# Editing a minibinder against restriction endonuclease subunit S

The starting design is a 63-residue helical minibinder that rests mainly on its third and fourth helices. Its target is a bacterial restriction endonuclease subunit S, possibly just one domain of it. All structures and binding outcomes here come from computation, and none has been measured.

Target sequence: MEDVFREDYPEISLKKILKERKLYSEKGLEYPHVTLSKDGIYDKGERYNRDFLVKSEDKQYKITKLNDLCYNPANLKFGVICLNEYGSAIFSPIYVTFEINTTVNPKYIKYYTTRNNFINAVRKYEQGTVYERMAVSPEDFLKFNIKLPSLDIQNKIVNNIELIDKKILCETQKLDKLSELKKGLMQDMFV

Starting binder: QEEEEEEEILEAAKKFKKTGDFEYFKEFLKDGDYKSLAKVIFALDKLGMANDPEIQDTLADMV

On binder helix 3, Leu37, Ala38, Ile41 and Asp45 cover the target loop bearing Ala74, Asn75 and Phe78. Helix 4 is more polar: its Glu54 pairs with target Arg50, and its Asp57 hydrogen-bonds to target Tyr95. From helix 2, Phe22 leans on target Arg50 and Leu53. Every edit below is to the binder.

## Trial 1: K35R, F42Y, D45M

What comes of these edits along helix 3? The modelled interaction gets stronger. Arg35 reaches target Ala135, whereas Lys35 had no steady partner, and Tyr42 keeps the contact Phe42 made with target Met134. Met45 replaces a carboxylate against target Phe78, plausibly a better match for a nonpolar ring, though no edit can be credited alone. All three carry forward.

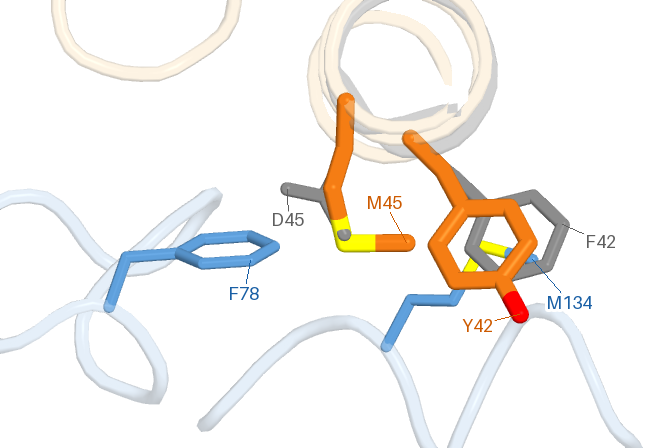
F42Y and D45M with target Phe78 and Met134; in close-ups, old side chains are gray, new ones orange and target residues blue. Here and below, any dashes link polar atoms that lie close in one sampled model; some don't hold up in repeat predictions, and the text doesn't count them.

## Trial 2: M45F

How does a ring fare at position 45? It is predicted to be helpful. Like methionine, Phe45 lies against target Phe78, and the broad contact possible between aromatic rings may explain the gain. Binder Glu54 also picks up a salt bridge to target Arg47. Phe45 stays.

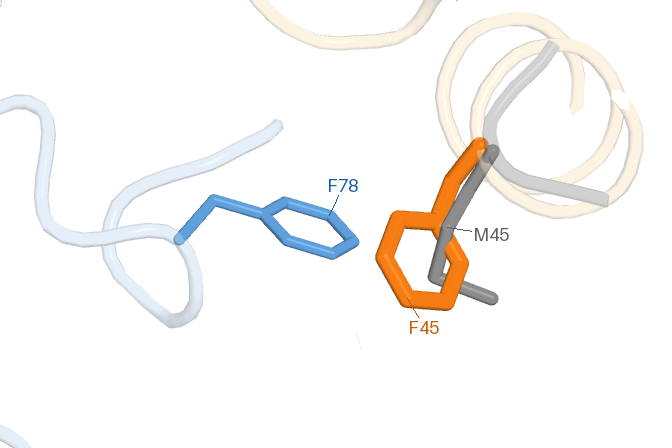
M45F beside target Phe78.

## Trial 3: Y42F, P53F, D61W

What if helix 4 gains aromatic residues while position 42 loses its hydroxyl? The variant is inferior by the score and is dropped. Phe53 extends proline's contact with target Ser37 to Lys38 and Val80, while Phe42 lets go of target Tyr131 and Met134. Trp61 touches target His33, Tyr61, Ile90 and Phe91, but gives up aspartate's salt bridges to target Lys44, Arg50 and Lys59. The added packing may not repay the lost charge pairing.

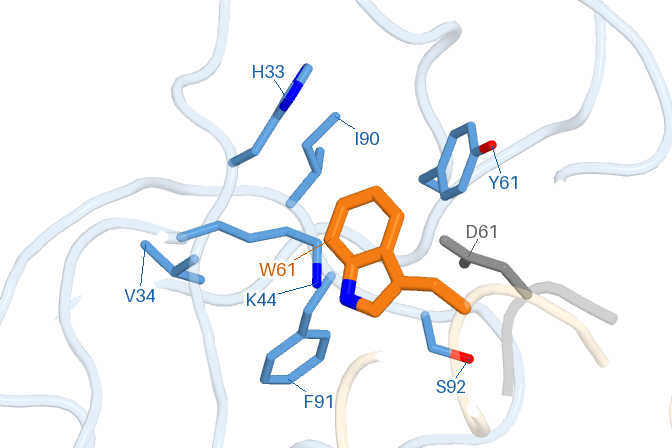
D61W among target His33, Lys44, Tyr61, Ile90 and Phe91.

## Trial 4: E23D, Y42F, F45D

What happens when positions 42 and 45 revert and Glu23 in helix 2 is shortened? The modelled interaction weakens. Asp23 loses a faint touch on target Phe52 and Leu53, and Phe42 holds target Met134 but not Tyr131. Asp45 puts a charge back against target Phe78, the likeliest cost given trial 2. The best design so far stands.

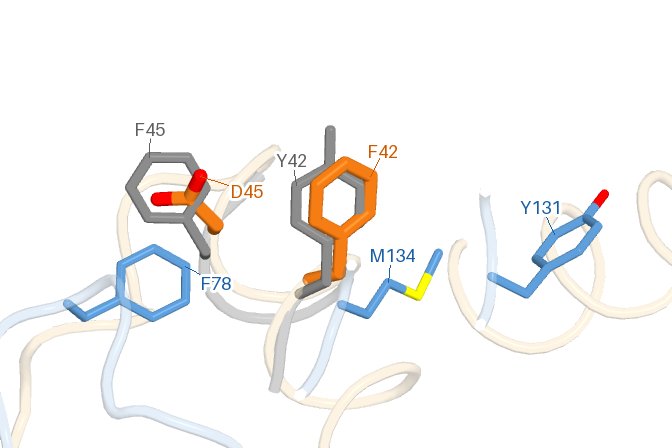
Y42F and F45D near target Phe78, Tyr131 and Met134.

## Trial 5: E8K, E27P, Y34P, Q56I

How does an edit in each helix turn out? The combination is superior by the score. Positions 8 and 27 have no steady target contact before or after. Pro34 keeps tyrosine's contacts with target Pro73 and Ala135 but loses Ser137, and Ile56 only grazes target Asn75, to which glutamine hydrogen-bonded.

Elsewhere, binder Leu37 gains packing on target Ile94, binder Ala60 regains a backbone hydrogen bond to target Ser92, and binder Tyr42 leaves the interface. The binder may sit better, but the edited residues' own contacts do not explain the gain. All four edits join the best design so far.

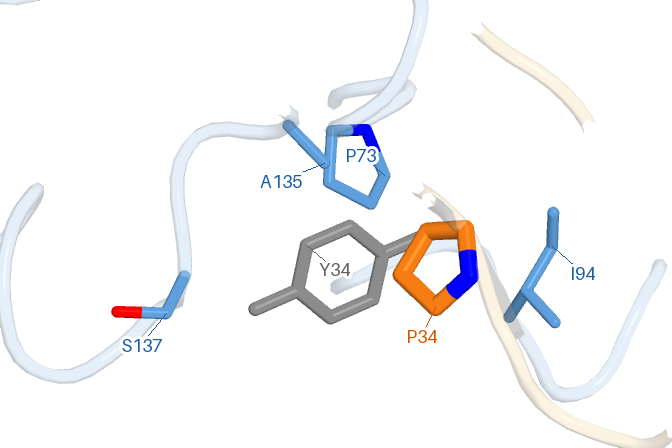
Y34P with target Pro73, Ile94, Ala135 and Ser137.

## Trial 6: D31E, Y42D, F45D

What follows from lengthening loop residue Asp31 and placing acids on helix 3? The modelled interaction gets much weaker, and the binder sits differently. Glu31 trades aspartate's salt bridge to target Lys55 for contacts with Lys59 and Gln60. Asp42 and Asp45 both pair with target Arg133, and position 45 abandons target Phe78. The new salt bridges apparently cannot replace the former fit, and the edits are discarded.

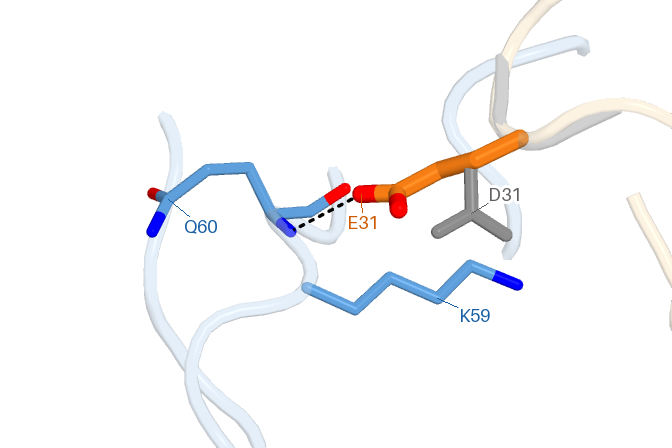
D31E near target Lys59 and Gln60, with the old binder laid onto the new pose.

## Trial 7: L37V, M62W, V63L

Do nonpolar swaps in helix 3 and at the C-terminus matter? They are predicted to be very harmful and are not kept. No reliable placement emerges, so only the old contacts offer clues. Leu37 packed on target Ala74 and Ile94, Met62 on target Leu53, and Val63 on target Ile94. A shorter residue at 37 could leave a gap, while larger ones at 62 and 63 could crowd the surface.

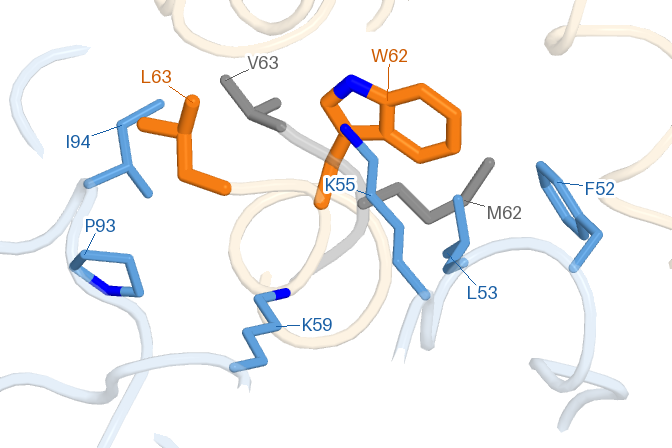
M62W and V63L near target Leu53, Lys59 and Ile94.

## Trial 8: E6Y, E54L, I56E, T58I

What does rearranging helix 4's polar residues do, alongside a tyrosine in helix 1? The result is far inferior by the score. Tyr6 gains contact with target Tyr131, and Glu56 hydrogen-bonds to target Asn75. However, Leu54 loses glutamate's salt bridge to target Arg50, and Ile58 loses threonine's hydrogen bond to it. Taking polar partners from that arginine is a plausible cause. Nothing carries forward.

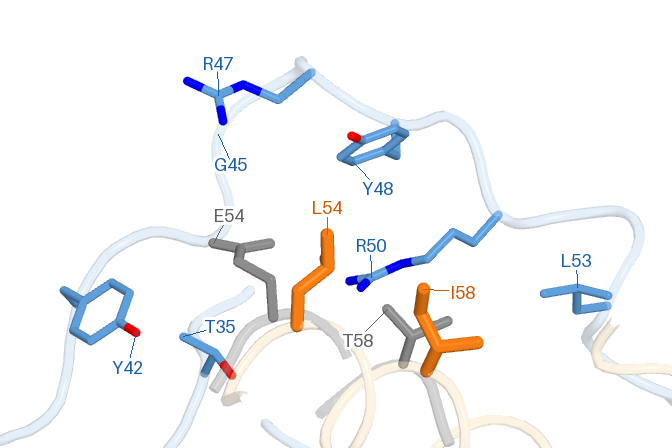
E54L and T58I near target Arg47, Tyr48 and Arg50.

## Trial 9: L37N, A38G, I56V, A60V

How do these edits across helices 3 and 4 fare? The modelled interaction is far weaker, with no trustworthy pose, so they are set aside. Asn37 makes a contact with target Ala74 and Ile94 polar, while Gly38 removes a methyl group from target Ala74 and may loosen the helix. Val56 trims a marginal contact, and Val60 adds bulk where alanine fitted against target Ile94 and Tyr95. Any of these could contribute.

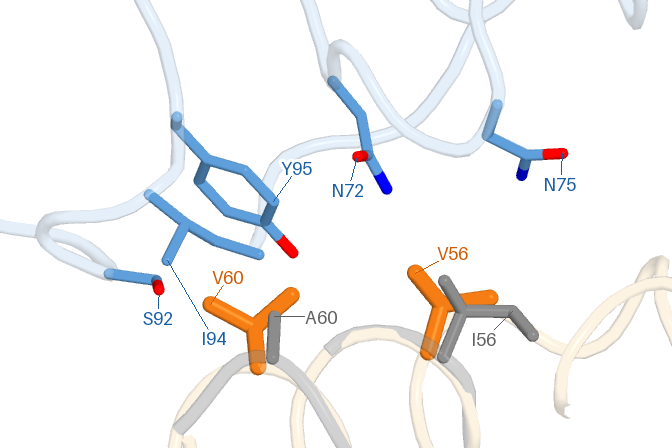
A60V and I56V near target Asn75, Ile94 and Tyr95, with the variant laid onto the earlier design's pose.

## Trial 10: E23D, F45I, D61N

Where do these fairly conservative swaps lead? They are predicted to be very harmful, leaving the binder's position uncertain, and are dropped. Glu23 had only brushed the target. Ile45 removes the ring that met target Phe78, and Asn61 removes the charge of an aspartate that paired with target Arg50 and hydrogen-bonded to His33. Those two edits are the natural suspects.

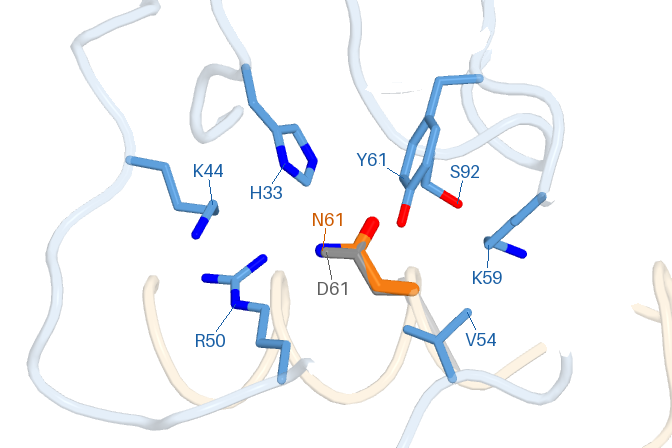
D61N near target His33, Arg50 and Lys59, with the variant laid onto the earlier design's pose.

## Trial 11: E23D

What does this helix 2 edit do alone? It is predicted to be harmless, with no clear gain, so Glu23 stays. Glutamate skims target Phe52 and Leu53, and aspartate skims only Leu53. This suggests that the losses in trials 4 and 10 came from the accompanying edits.

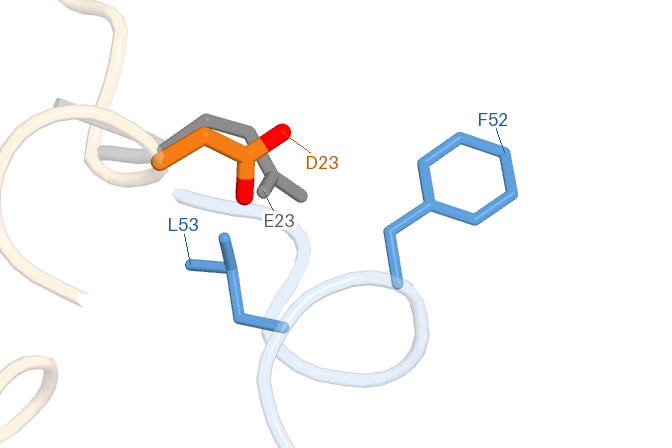
E23D beside target Phe52 and Leu53.

## Trial 12: L29T, A38M, Y42W

What about a polar loop residue and larger side chains on helix 3? The variant is far inferior by the score and is discarded, with no dependable pose to inspect. Leu29 only grazed target Lys55, and Tyr42 had no steady contact. Ala38 sat directly against target Ala74, so methionine may not fit there, although this trial cannot isolate it.

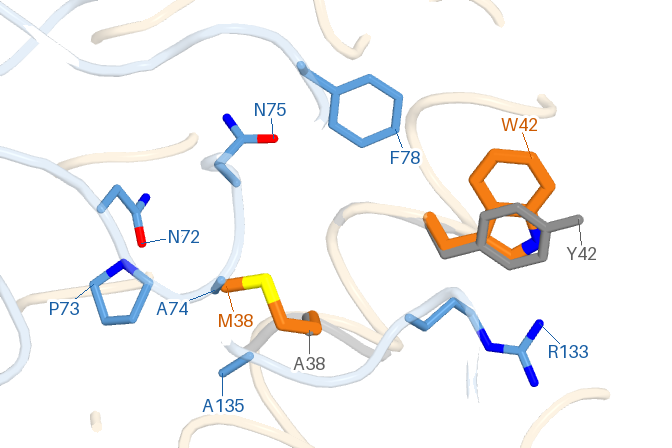
A38M and Y42W near target Ala74, Phe78 and Arg133, with the variant laid onto the earlier design's pose.

## Trial 13: L29S, A38K, E54D, I55Y

How does lysine at 38 fare alongside edits to the loop and helix 4? The modelled interaction weakens sharply, and the edits are dropped. The binder cannot be placed with confidence. Ser29 replaces a marginal contact, and Lys38 brings length and charge toward target Ala74. Asp54 may fall short of target Arg50, and Tyr55 may crowd target Tyr48, where isoleucine packed. Every replacement of Ala38 has accompanied a large loss, though always with other edits.

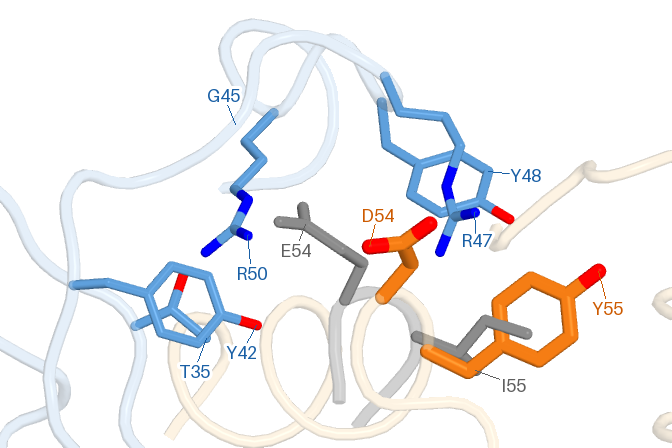
E54D and I55Y near target Arg47, Tyr48 and Arg50, with the variant laid onto the earlier design's pose.

## Trial 14: E3K

Does reversing a charge in helix 1 register? The modelled interaction is essentially unchanged. Neither glutamate nor lysine makes steady contact with the target, which probably explains the indifference. Glu3 remains.

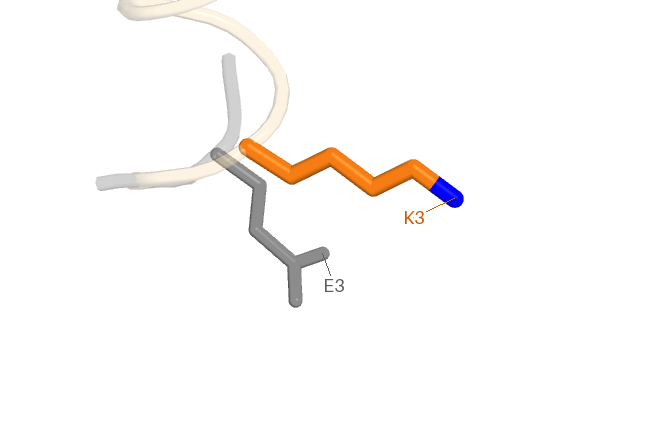
E3K, with no target residue close enough to be drawn.

## Trial 15: D61T

What does threonine do near the end of helix 4? It is predicted to be very harmful. Thr61 keeps the backbone hydrogen bond to target Lys59 but loses the salt bridge to Arg50 and the hydrogen bond to His33. Binder Glu54 and Ile55 also slip off target Tyr48. Together with the tryptophan and asparagine variants, this points to a need for the carboxylate. Asp61 stays.

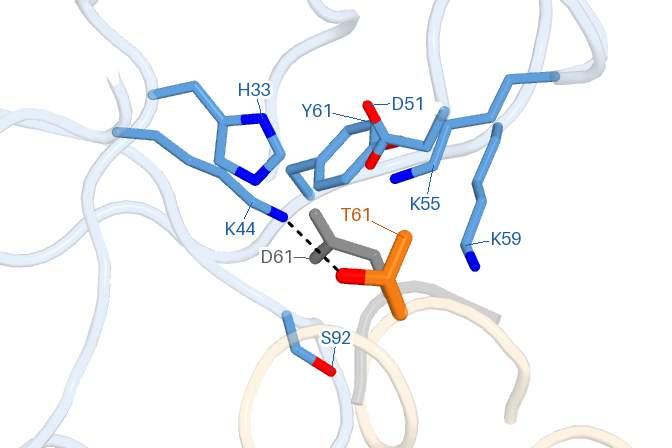
D61T near target His33, Lys44 and Lys59.

## Trial 16: I56R

How does arginine fare at this helix 4 position? It is far inferior by the score. Arg56 packs on target Asn75 and Phe78, giving more contact than isoleucine did, yet binder Ile41 loses target Ala74 and binder Asp52 loses its salt bridge to target Arg47. The long, charged side chain may disturb how the helices sit. Ile56 is retained.

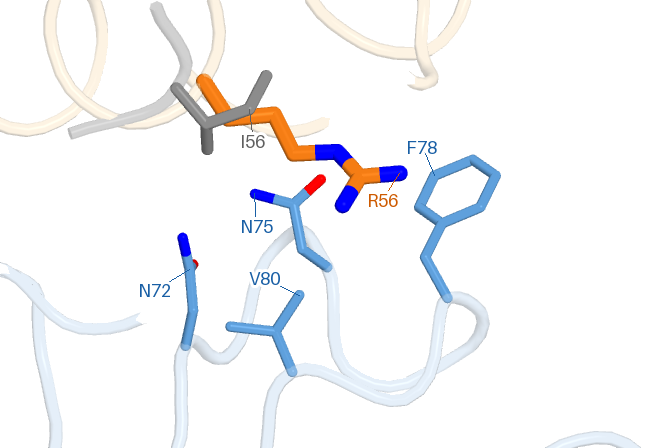
I56R beside target Asn72, Asn75, Phe78 and Val80.

## Trial 17: F22K

What happens when lysine replaces this ring on helix 2? The modelled interaction gets much weaker. Phe22 packed on target Tyr48 and Leu53, whereas Lys22 finds no steady partner. Binder Ile55 loses target Tyr48 too, suggesting that the ring supports a shared hydrophobic patch. Phe22 stays.

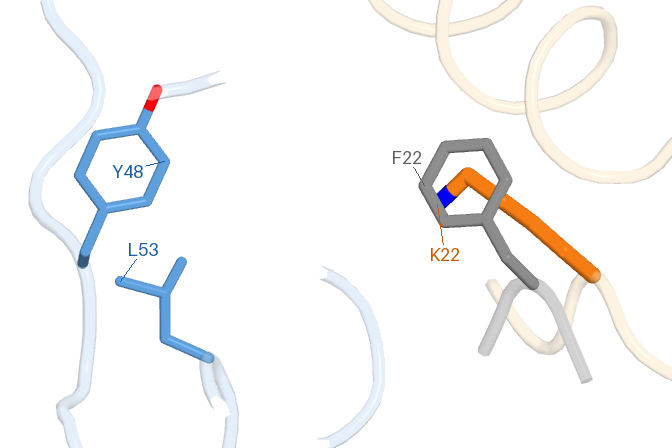
F22K near target Tyr48 and Leu53.

## What this target wants from a binder

The best design overall comes from trial 5 and is far superior to the start by the score, with a confidently predicted interface. It carries E8K, E27P, Y34P, K35R, F42Y, D45F and Q56I.

Final binder: QEEEEEEKILEAAKKFKKTGDFEYFKPFLKDGDPRSLAKVIYALFKLGMANDPEIIDTLADMV

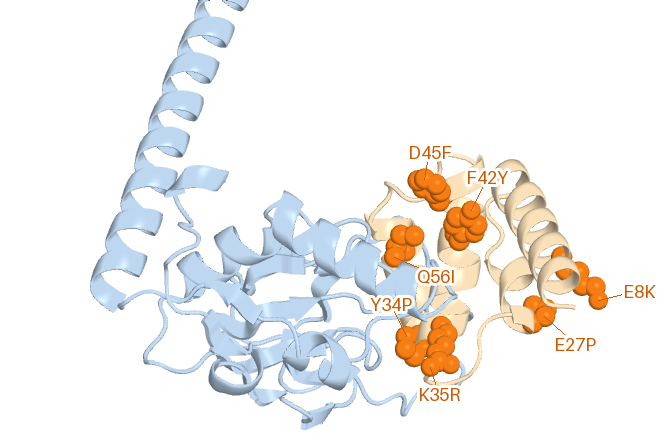
The whole final complex, with the target pale blue, the binder pale orange and side chains that differ from the start as orange spheres.

The predictions favor aromatic residues at binder position 45, against target Phe78, and at 22, against target Tyr48 and Leu53. They also favor an acid at 61, facing target Arg50 and His33. Single edits support each of these choices.

On less direct evidence, they favor keeping binder Glu54, Asp57 and Thr58 as polar partners for target Arg50. The same goes for a close nonpolar fit around target Ala74 and Ile94, supplied by binder Leu37, Ile41 and Val63, with small alanines at 38 and 60.

The predictions disfavor a charge at binder position 22 or 45, arginine at 56, and loss of the acid at 61, while the edits tried at 3 and 23 make little difference. Extra contacts are no sure sign of progress when they come at the expense of the hydrophobic patches or the network around target Arg50.